A glutamine in a loop just beyond a helix sits at the center of this site on a putative transcriptional regulator from Hyella patelloides. Its amide can both give and accept hydrogen bonds, and leucine and valine side chains form a nonpolar patch beside it. The binder is a nanobody of 126 residues. All structures and effects described here come from computation, not from experiment.

Target sequence: MTRKFMNKRKELGLTQRQVAEAVGVTVQTVSNWETGLYNPKLTLEQVDKLCQVLQSDIKEVKEMFVS

Starting nanobody: QVQLVESGGGLVQAGGSLRLSCAASGRTSSINAMGWFRQAQGKEREFVATIPFGIKLPYYTNSVKGRFTISRDDATNTVYLQMNSLKPEDTAIYYCAASVSKFPYGLRKAEKYDYWGQGTQVTVSS

The predicted pose of the binder on its target:
Amino acid sequence: MTRKFMNKRKELGLTQRQVAEAVGVTVQTVSNWETGLYNPKLTLEQVDKLCQVLQSDIKEVKEMFVS
Amino acid sequence: QVQLVESGGGLVQAGGSLRLSCAASGRTSSINAMGWFRQAQGKEREFVATIPFGIKLPYYTNSVKGRFTISRDDATNTVYLQMNSLKPEDTAIYYCAASVSKFPYGLRKAEKYDYWGQGTQVTVSS
Repeated sequence: MTRKFMNKRKELGLTQRQVAEAVGVTVQTVSNWETGLYNPKLTLEQVDKLCQVLQSDIKEVKEMFVS
Repeated sequence: QVQLVESGGGLVQAGGSLRLSCAASGRTSSINAMGWFRQAQGKEREFVATIPFGIKLPYYTNSVKGRFTISRDDATNTVYLQMNSLKPEDTAIYYCAASVSKFPYGLRKAEKYDYWGQGTQVTVSS
């Protein structure tokens, strides 16, 4: 099952590296988010950057990571 | 108060290029994103491109990807829209918009922008 996060990233035309650099995490961390291996565990500043790069509010972002 | 002034519109042949400019003045330090929308005659205003200032990644509607480039000159509070490989369906009034939201997301939606320019006509002939 592909997480909604991966679909949103691709819809926006973003690479995993672009997301990783915007949030301040590794590319492997973004890959692990997409495979469902891990959920994000982020600081408030990183959550703000994640919302900005995904062009989505926190409610929408939370929904992208539900199983 | 923020004022936006577009320039660079005009008539161009299909396949040609235009560069639109949008200069912001007034309380420009409050601006956190700028973007471009367009409205063709008889149609609703549609999103073209935007750039949130905090992350500096551009976003585009699908029909312009690879042809249009939004950029920002940080020193002058000016954004540009470089439009290449223009097609007749790109004909529209192009509007510059600015958001002063501290949470600049959802920027594909016109209601997320607080200030608008007057618009500049772009006409692409066959």

Residues are numbered sequentially along each chain, not by an antibody scheme. The central glutamine is the target's Q55, which hydrogen-bonds to the backbone of the nanobody's CDR3. CDR2 covers the neighboring patch of target L12, L14 and V53. Each mutant is made from the best design so far, the current lead, and compared with it. Every swap is in the nanobody.

The first mutant combines L57N in CDR2 with G106A and K109W in CDR3. L57 rests against target Q18, the G106 backbone hydrogen-bonds to target Q55, and K109 has no lasting contact. Predicted binding is greatly reduced. The mutant has no reliable docked structure, and the loss cannot be assigned to any one swap.

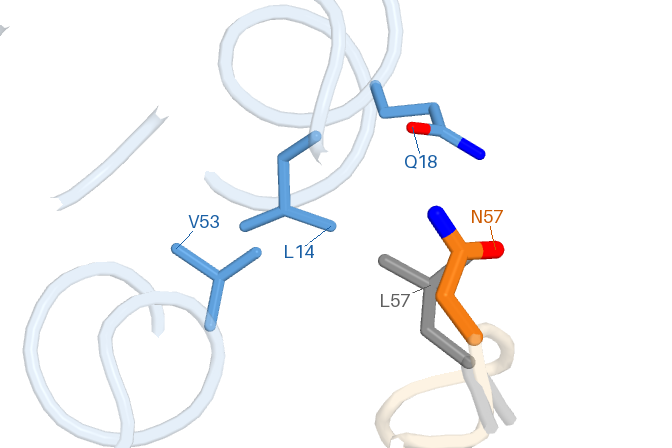
L57N, laid onto the earlier design's pose, beside target L14, Q18 and V53, with the old side chain gray, the new one orange and the target blue. Only one of the repeated predictions is pictured each time, with dashes for its possible hydrogen bonds; the text counts only contacts that most of the models share.

L57I alone moves the branch point of the side chain that meets target Q18. Predicted binding is essentially unchanged. The isoleucine only grazes target L14, Q18 and V53, so a nonpolar residue of the same size seems to serve without a snug fit.

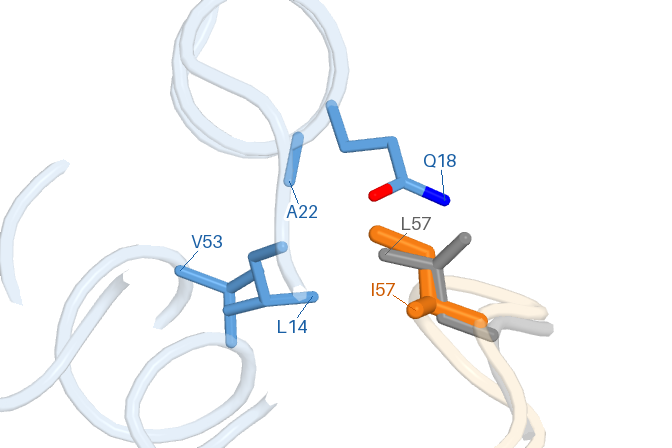
L57I with target L14, Q18, A22 and V53.

L57W puts a double ring in place of the same leucine next to target Q18. This mutant is predicted to bind more weakly. Its placement on the target is uncertain; the indole may be too large for a space that accepts leucine or isoleucine.

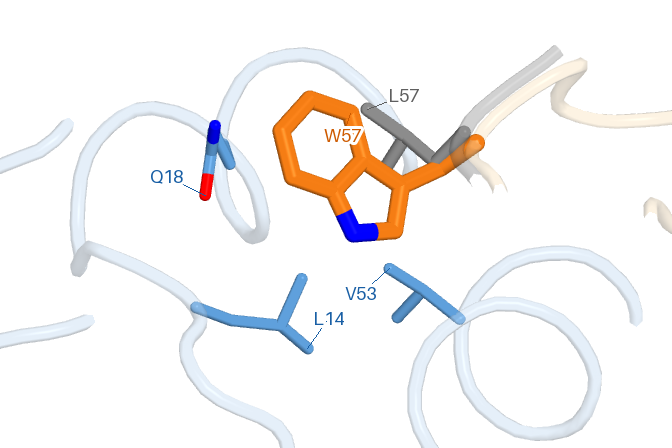
L57W with target L14, Q18 and V53.

Y59V changes a CDR2 tyrosine that lies across target L12, L14, V53 and Q55 and hydrogen-bonds to the V53 backbone. Predicted affinity falls. No dependable pose emerges, and valine is probably too short to span the patch.

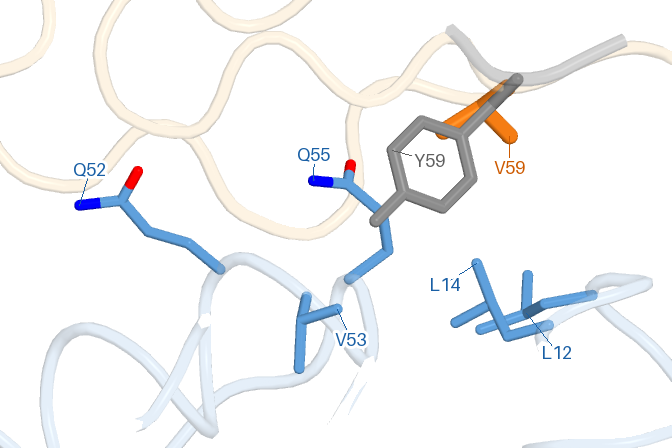
Y59V with target L12, L14, Q52, V53 and Q55.

Y59W offers that patch a larger aromatic group than the tyrosine covering it. The swap is predicted to impair binding severely. The complex is again poorly defined, which suggests that aromatic character is not enough and that the ring's size and shape matter.

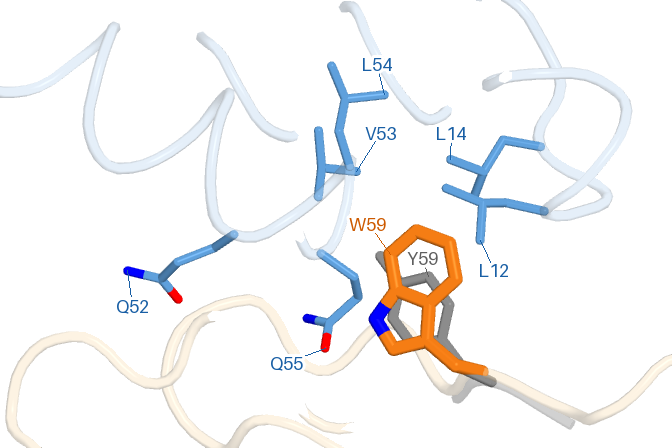
Y59W with target L12, L14, Q52, V53, L54 and Q55.

Y59L comes next, together with P104K and Y105H in CDR3. Y59 covers the nonpolar patch, P104 touches target Q52 and bonds to Q55 through its backbone, and Y105 lies against target C51, S56 and D57. Predicted affinity falls steeply. With no trustworthy structure, the loss of the ring at 59, the loss of proline's rigidity and the more polar residue at 105 are all possible causes.

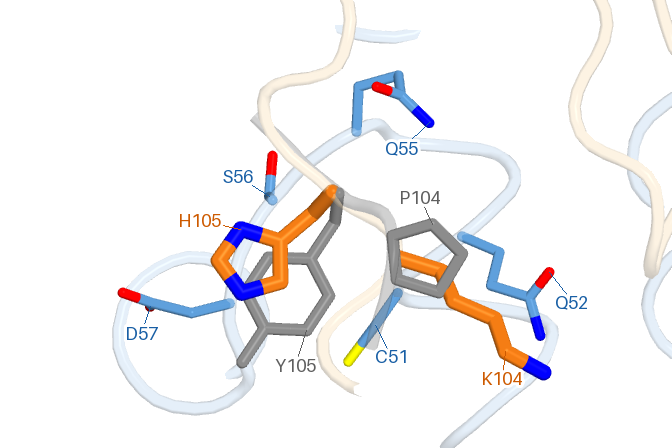
Y105H and P104K with target C51, Q52, Q55, S56 and D57.

Y59T keeps a hydroxyl at the position that bonds to the target's V53 backbone, but on a short side chain. The mutant is predicted to bind far more weakly. It cannot be placed with confidence. Threonine presumably neither reaches the backbone partner nor covers the leucines.

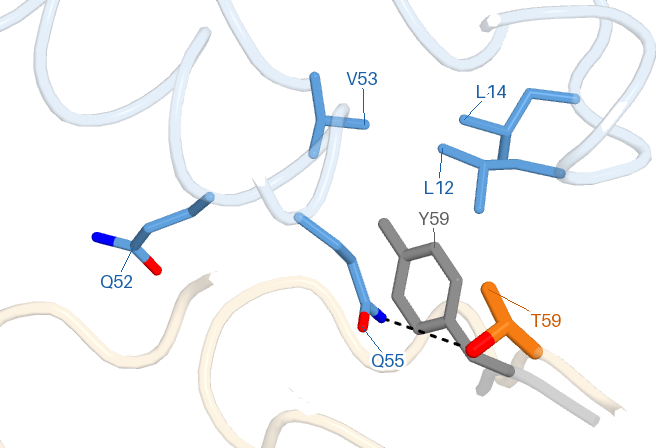
Y59T with target L12, L14, Q52, V53 and Q55.

Another mutant joins I55V, Y59N and F103Y. The nanobody's I55 contacts target Q52 and V53, Y59 spans the patch, and F103 in CDR3 brushes target D48. Predicted binding is sharply reduced. No clear binding mode is found. A small polar residue at 59 is a plausible cause, given the threonine result, though the other swaps may contribute.

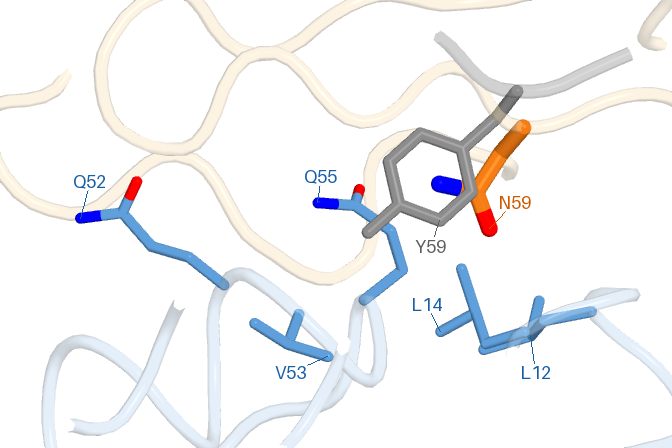
Y59N with target L12, L14, Q52, V53 and Q55.

F103T removes the ring that skims target D48. Predicted affinity stays about level. The threonine makes no persistent contact, so the phenylalanine apparently adds little to this interface.

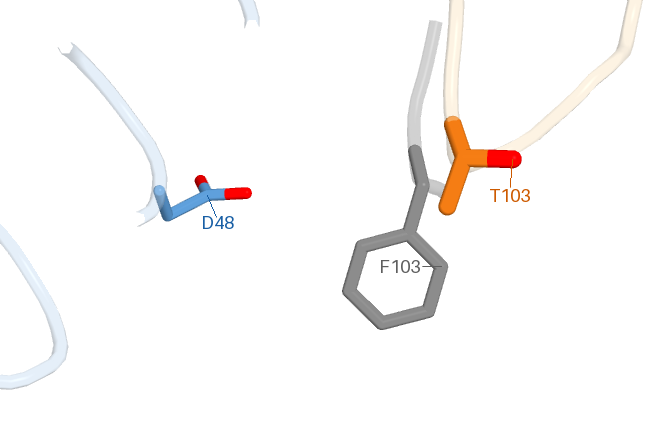
F103T with target D48.

L57F, G106S and L107R are made together. L57 meets target Q18, the backbones of G106 and L107 bond to target Q55, and L107 also leans against that glutamine. The combination is predicted to impair binding greatly. The pose is unresolved; added bulk at 57 or a charge at 107 could be responsible, but no swap is isolated.

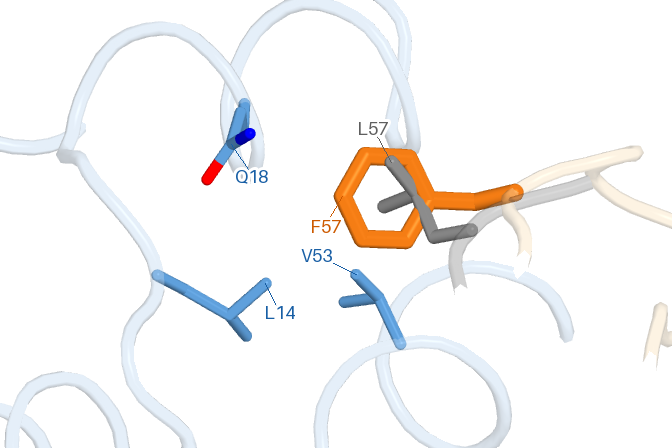
L57F with target L14, Q18 and V53.

G106H adds a side chain where glycine uses only its backbone to bond with both the backbone and the amide of target Q55. Predicted binding is improved, and the mutant becomes the current lead. Those bonds persist, while the histidine side chain hydrogen-bonds to the Q55 backbone and to target E60. The gain likely comes from an imidazole with the reach and polarity to engage these partners. The earlier alanine and serine could not reach as far, although both came with other swaps.

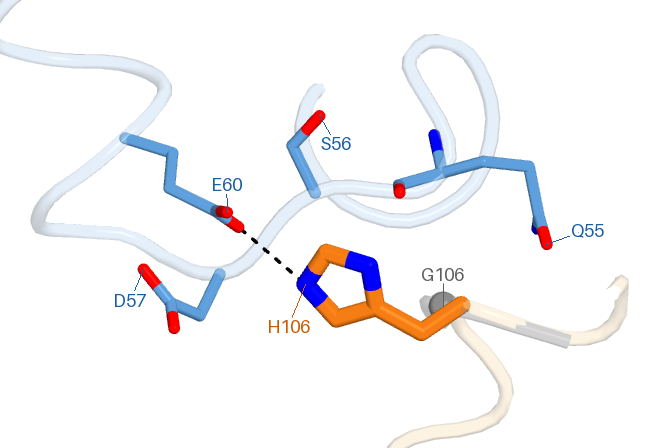
G106H with target Q55, S56, D57 and E60.

I55L, Y59F and P104Y are tried on this new background. The nanobody's I55 touches target A22, Q52 and V53, Y59 covers the patch and bonds to the V53 backbone, and P104 meets target Q52 and Q55. Predicted affinity falls. F59 still covers the patch without the hydrogen bond, L55 loses A22, and Y104 keeps the proline's contacts. The nanobody's R108 gains contact with target L12, but its G54 loses a bond to target K49, and the H106 side chain lets go of the Q55 backbone. These scattered losses may add up, with no single swap clearly to blame.

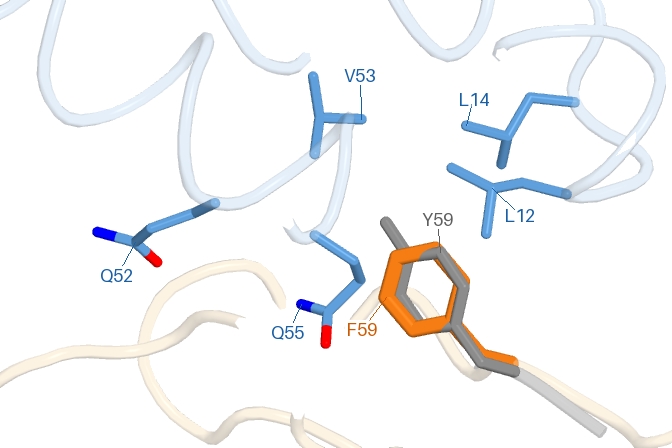
Y59F with target L12, L14, Q52, V53 and Q55.

A CDR3 mutant carries V100L, H106G and R108T. V100 has no regular partner, H106 bonds to target Q55 and E60, and R108 lightly touches target E11 and L12. It is predicted to bind much more weakly. G106 retains only its backbone bond to the Q55 amide, neither L100 nor T108 holds a contact, and the bond from nanobody G54 to target K49 disappears. Losing the histidine probably explains part of the drop, but the other swaps may share in it.

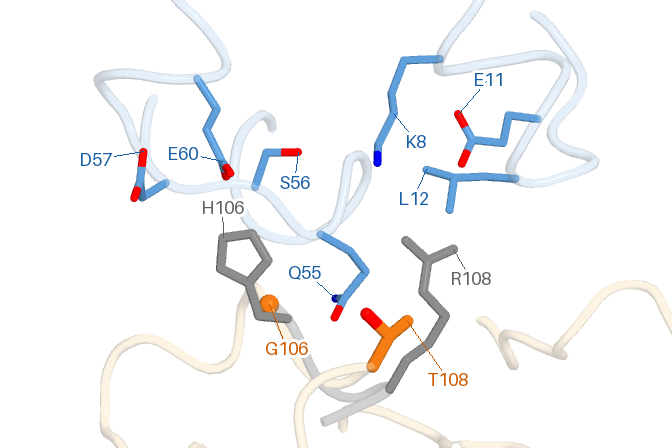
H106G and R108T with target K8, E11, L12, Q55, S56, D57 and E60.

Y105V shrinks a residue that lies along target C51, Q55, S56 and D57. Predicted affinity rises, and the swap joins G106H in the current lead. The valine sits against target Q52, Q55 and S56. Nanobody L57 gains contact with target V53, and F103 with target C51, although the backbone-to-backbone bond between H106 and Q55 is lost. A compact side chain may let both loops settle more closely against the helix.

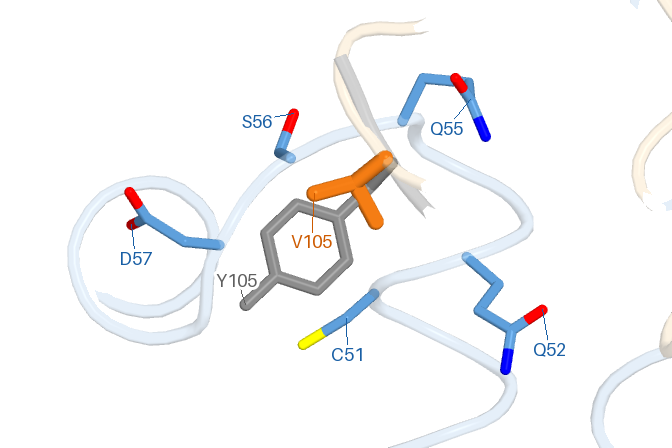
Y105V with target C51, Q52, Q55, S56 and D57.

G54D, I55A and Y59N all fall in CDR2. The G54 backbone bonds to target K49, I55 contacts target Q52 and V53, and Y59 lies on the patch. Predicted binding is heavily reduced. No credible pose remains. Stripping nonpolar surface from both 55 and 59 is a likely cause, though the new aspartate's effect is unknown.

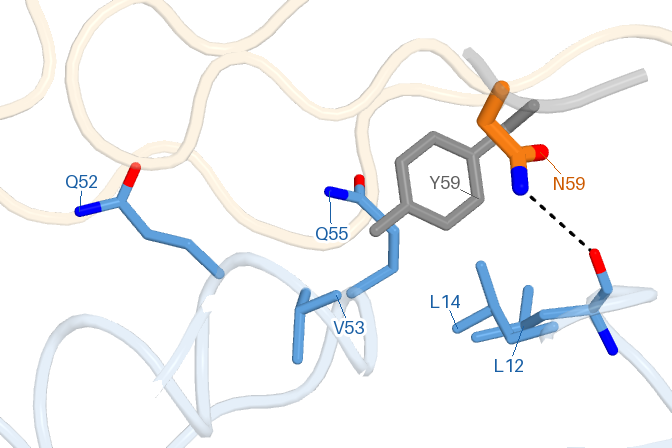
Y59N with target L12, L14, Q52, V53 and Q55.

L107V shortens a residue that holds target Q55 through both its backbone and its side chain. Predicted affinity drops sharply. The backbone bond survives, but neither V107 nor V105 now lies against Q55. V105 picks up target C51, while nanobody L57 loses target V53. Leucine's extra length seems necessary to enclose the glutamine and keep the neighboring residues seated.

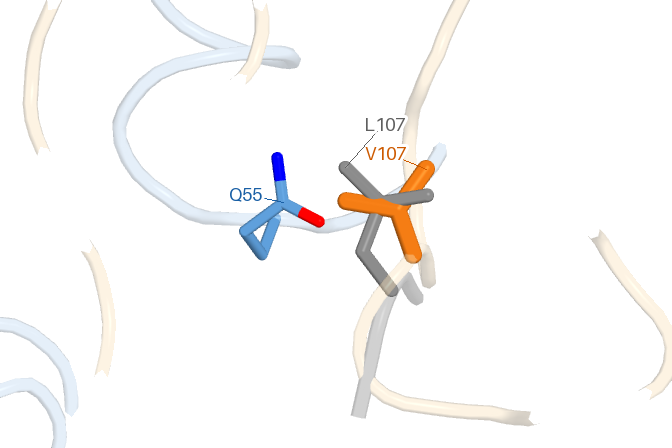
L107V with target Q55.

G54S, Y59F and R108F alter both loops. G54 bonds to target K49, Y59 covers the patch and bonds to the V53 backbone, and R108 skims target E11 and L12. The mutant is predicted to bind more tightly, and all three swaps pass into the current lead. F59 contacts target L12, L14, V53 and Q55, F108 lies against L12 and Q55, and S54 only brushes K49 and Q52. Nanobody I55 gains target K49 and V105 gains target C51, while F103 loses C51 and the H106 side chain releases the Q55 backbone. Fuller nonpolar cover of L12 may outweigh the lost hydrogen bonds. Y59F also appeared in a mutant with lower predicted affinity, so its own effect is unsettled, but the hydroxyl is evidently dispensable here.

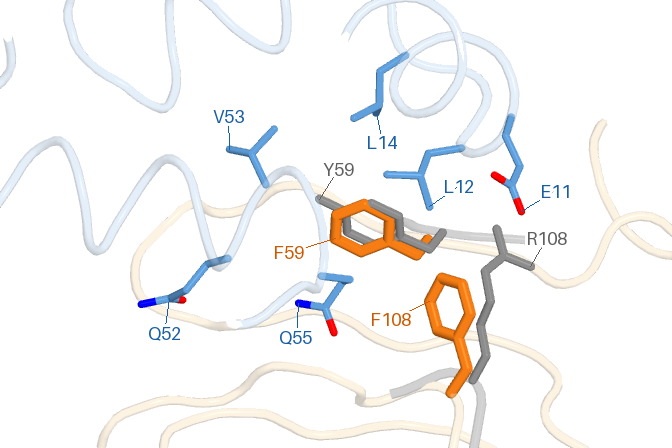
Y59F and R108F with target E11, L12, L14, Q52, V53 and Q55.

F103M exchanges the ring now resting on target D48 for a flexible chain. Predicted binding is about the same, and the swap is not kept. Methionine preserves the D48 contact, while nanobody F108 loses touch with target Q55. As with threonine, the result points to a tolerant position at the rim.

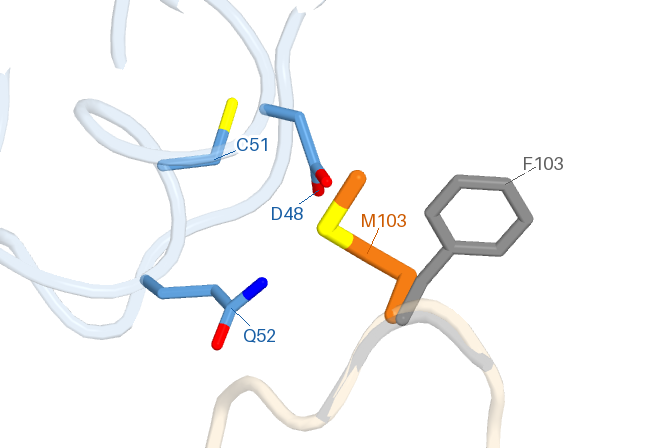
F103M with target D48, C51 and Q52.

The best design overall carries G54S, Y59F, Y105V, G106H and R108F. Its modelled interface is well defined, and it is predicted to bind far more tightly than the starting nanobody.

Final nanobody: QVQLVESGGGLVQAGGSLRLSCAASGRTSSINAMGWFRQAQGKEREFVATIPFSIKLPFYTNSVKGRFTISRDDATNTVYLQMNSLKPEDTAIYYCAASVSKFPVHLFKAEKYDYWGQGTQVTVSS

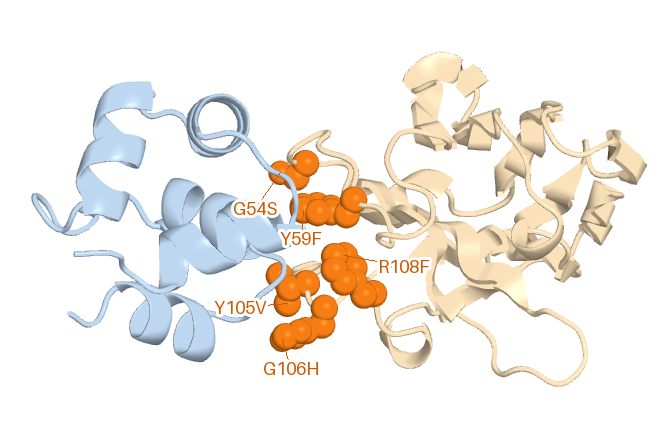
The final complex, with the target pale blue, the nanobody pale orange and the side chains that differ from the start as orange spheres.

The predictions favor a binder that surrounds target Q55, with backbone hydrogen bonds from positions 104, 106 and 107 and nonpolar side chains close around it. In CDR3 that means a compact valine at 105, a histidine at 106 that reaches target E60, and a full-length leucine at 107. Proline at 104 stays throughout, though it is never tested alone.

On the target's L12, L14 and V53 patch, the predictions favor a single six-membered ring at binder position 59. The best design adds phenylalanine at 108 against target L12 and keeps isoleucine at 55 against target Q52 and V53. Position 57 suits a medium aliphatic residue, and 103 tolerates varied side chains. The swaps to avoid, on these predictions, are small or polar residues at 59, tryptophan at 57 or 59, and valine at 107.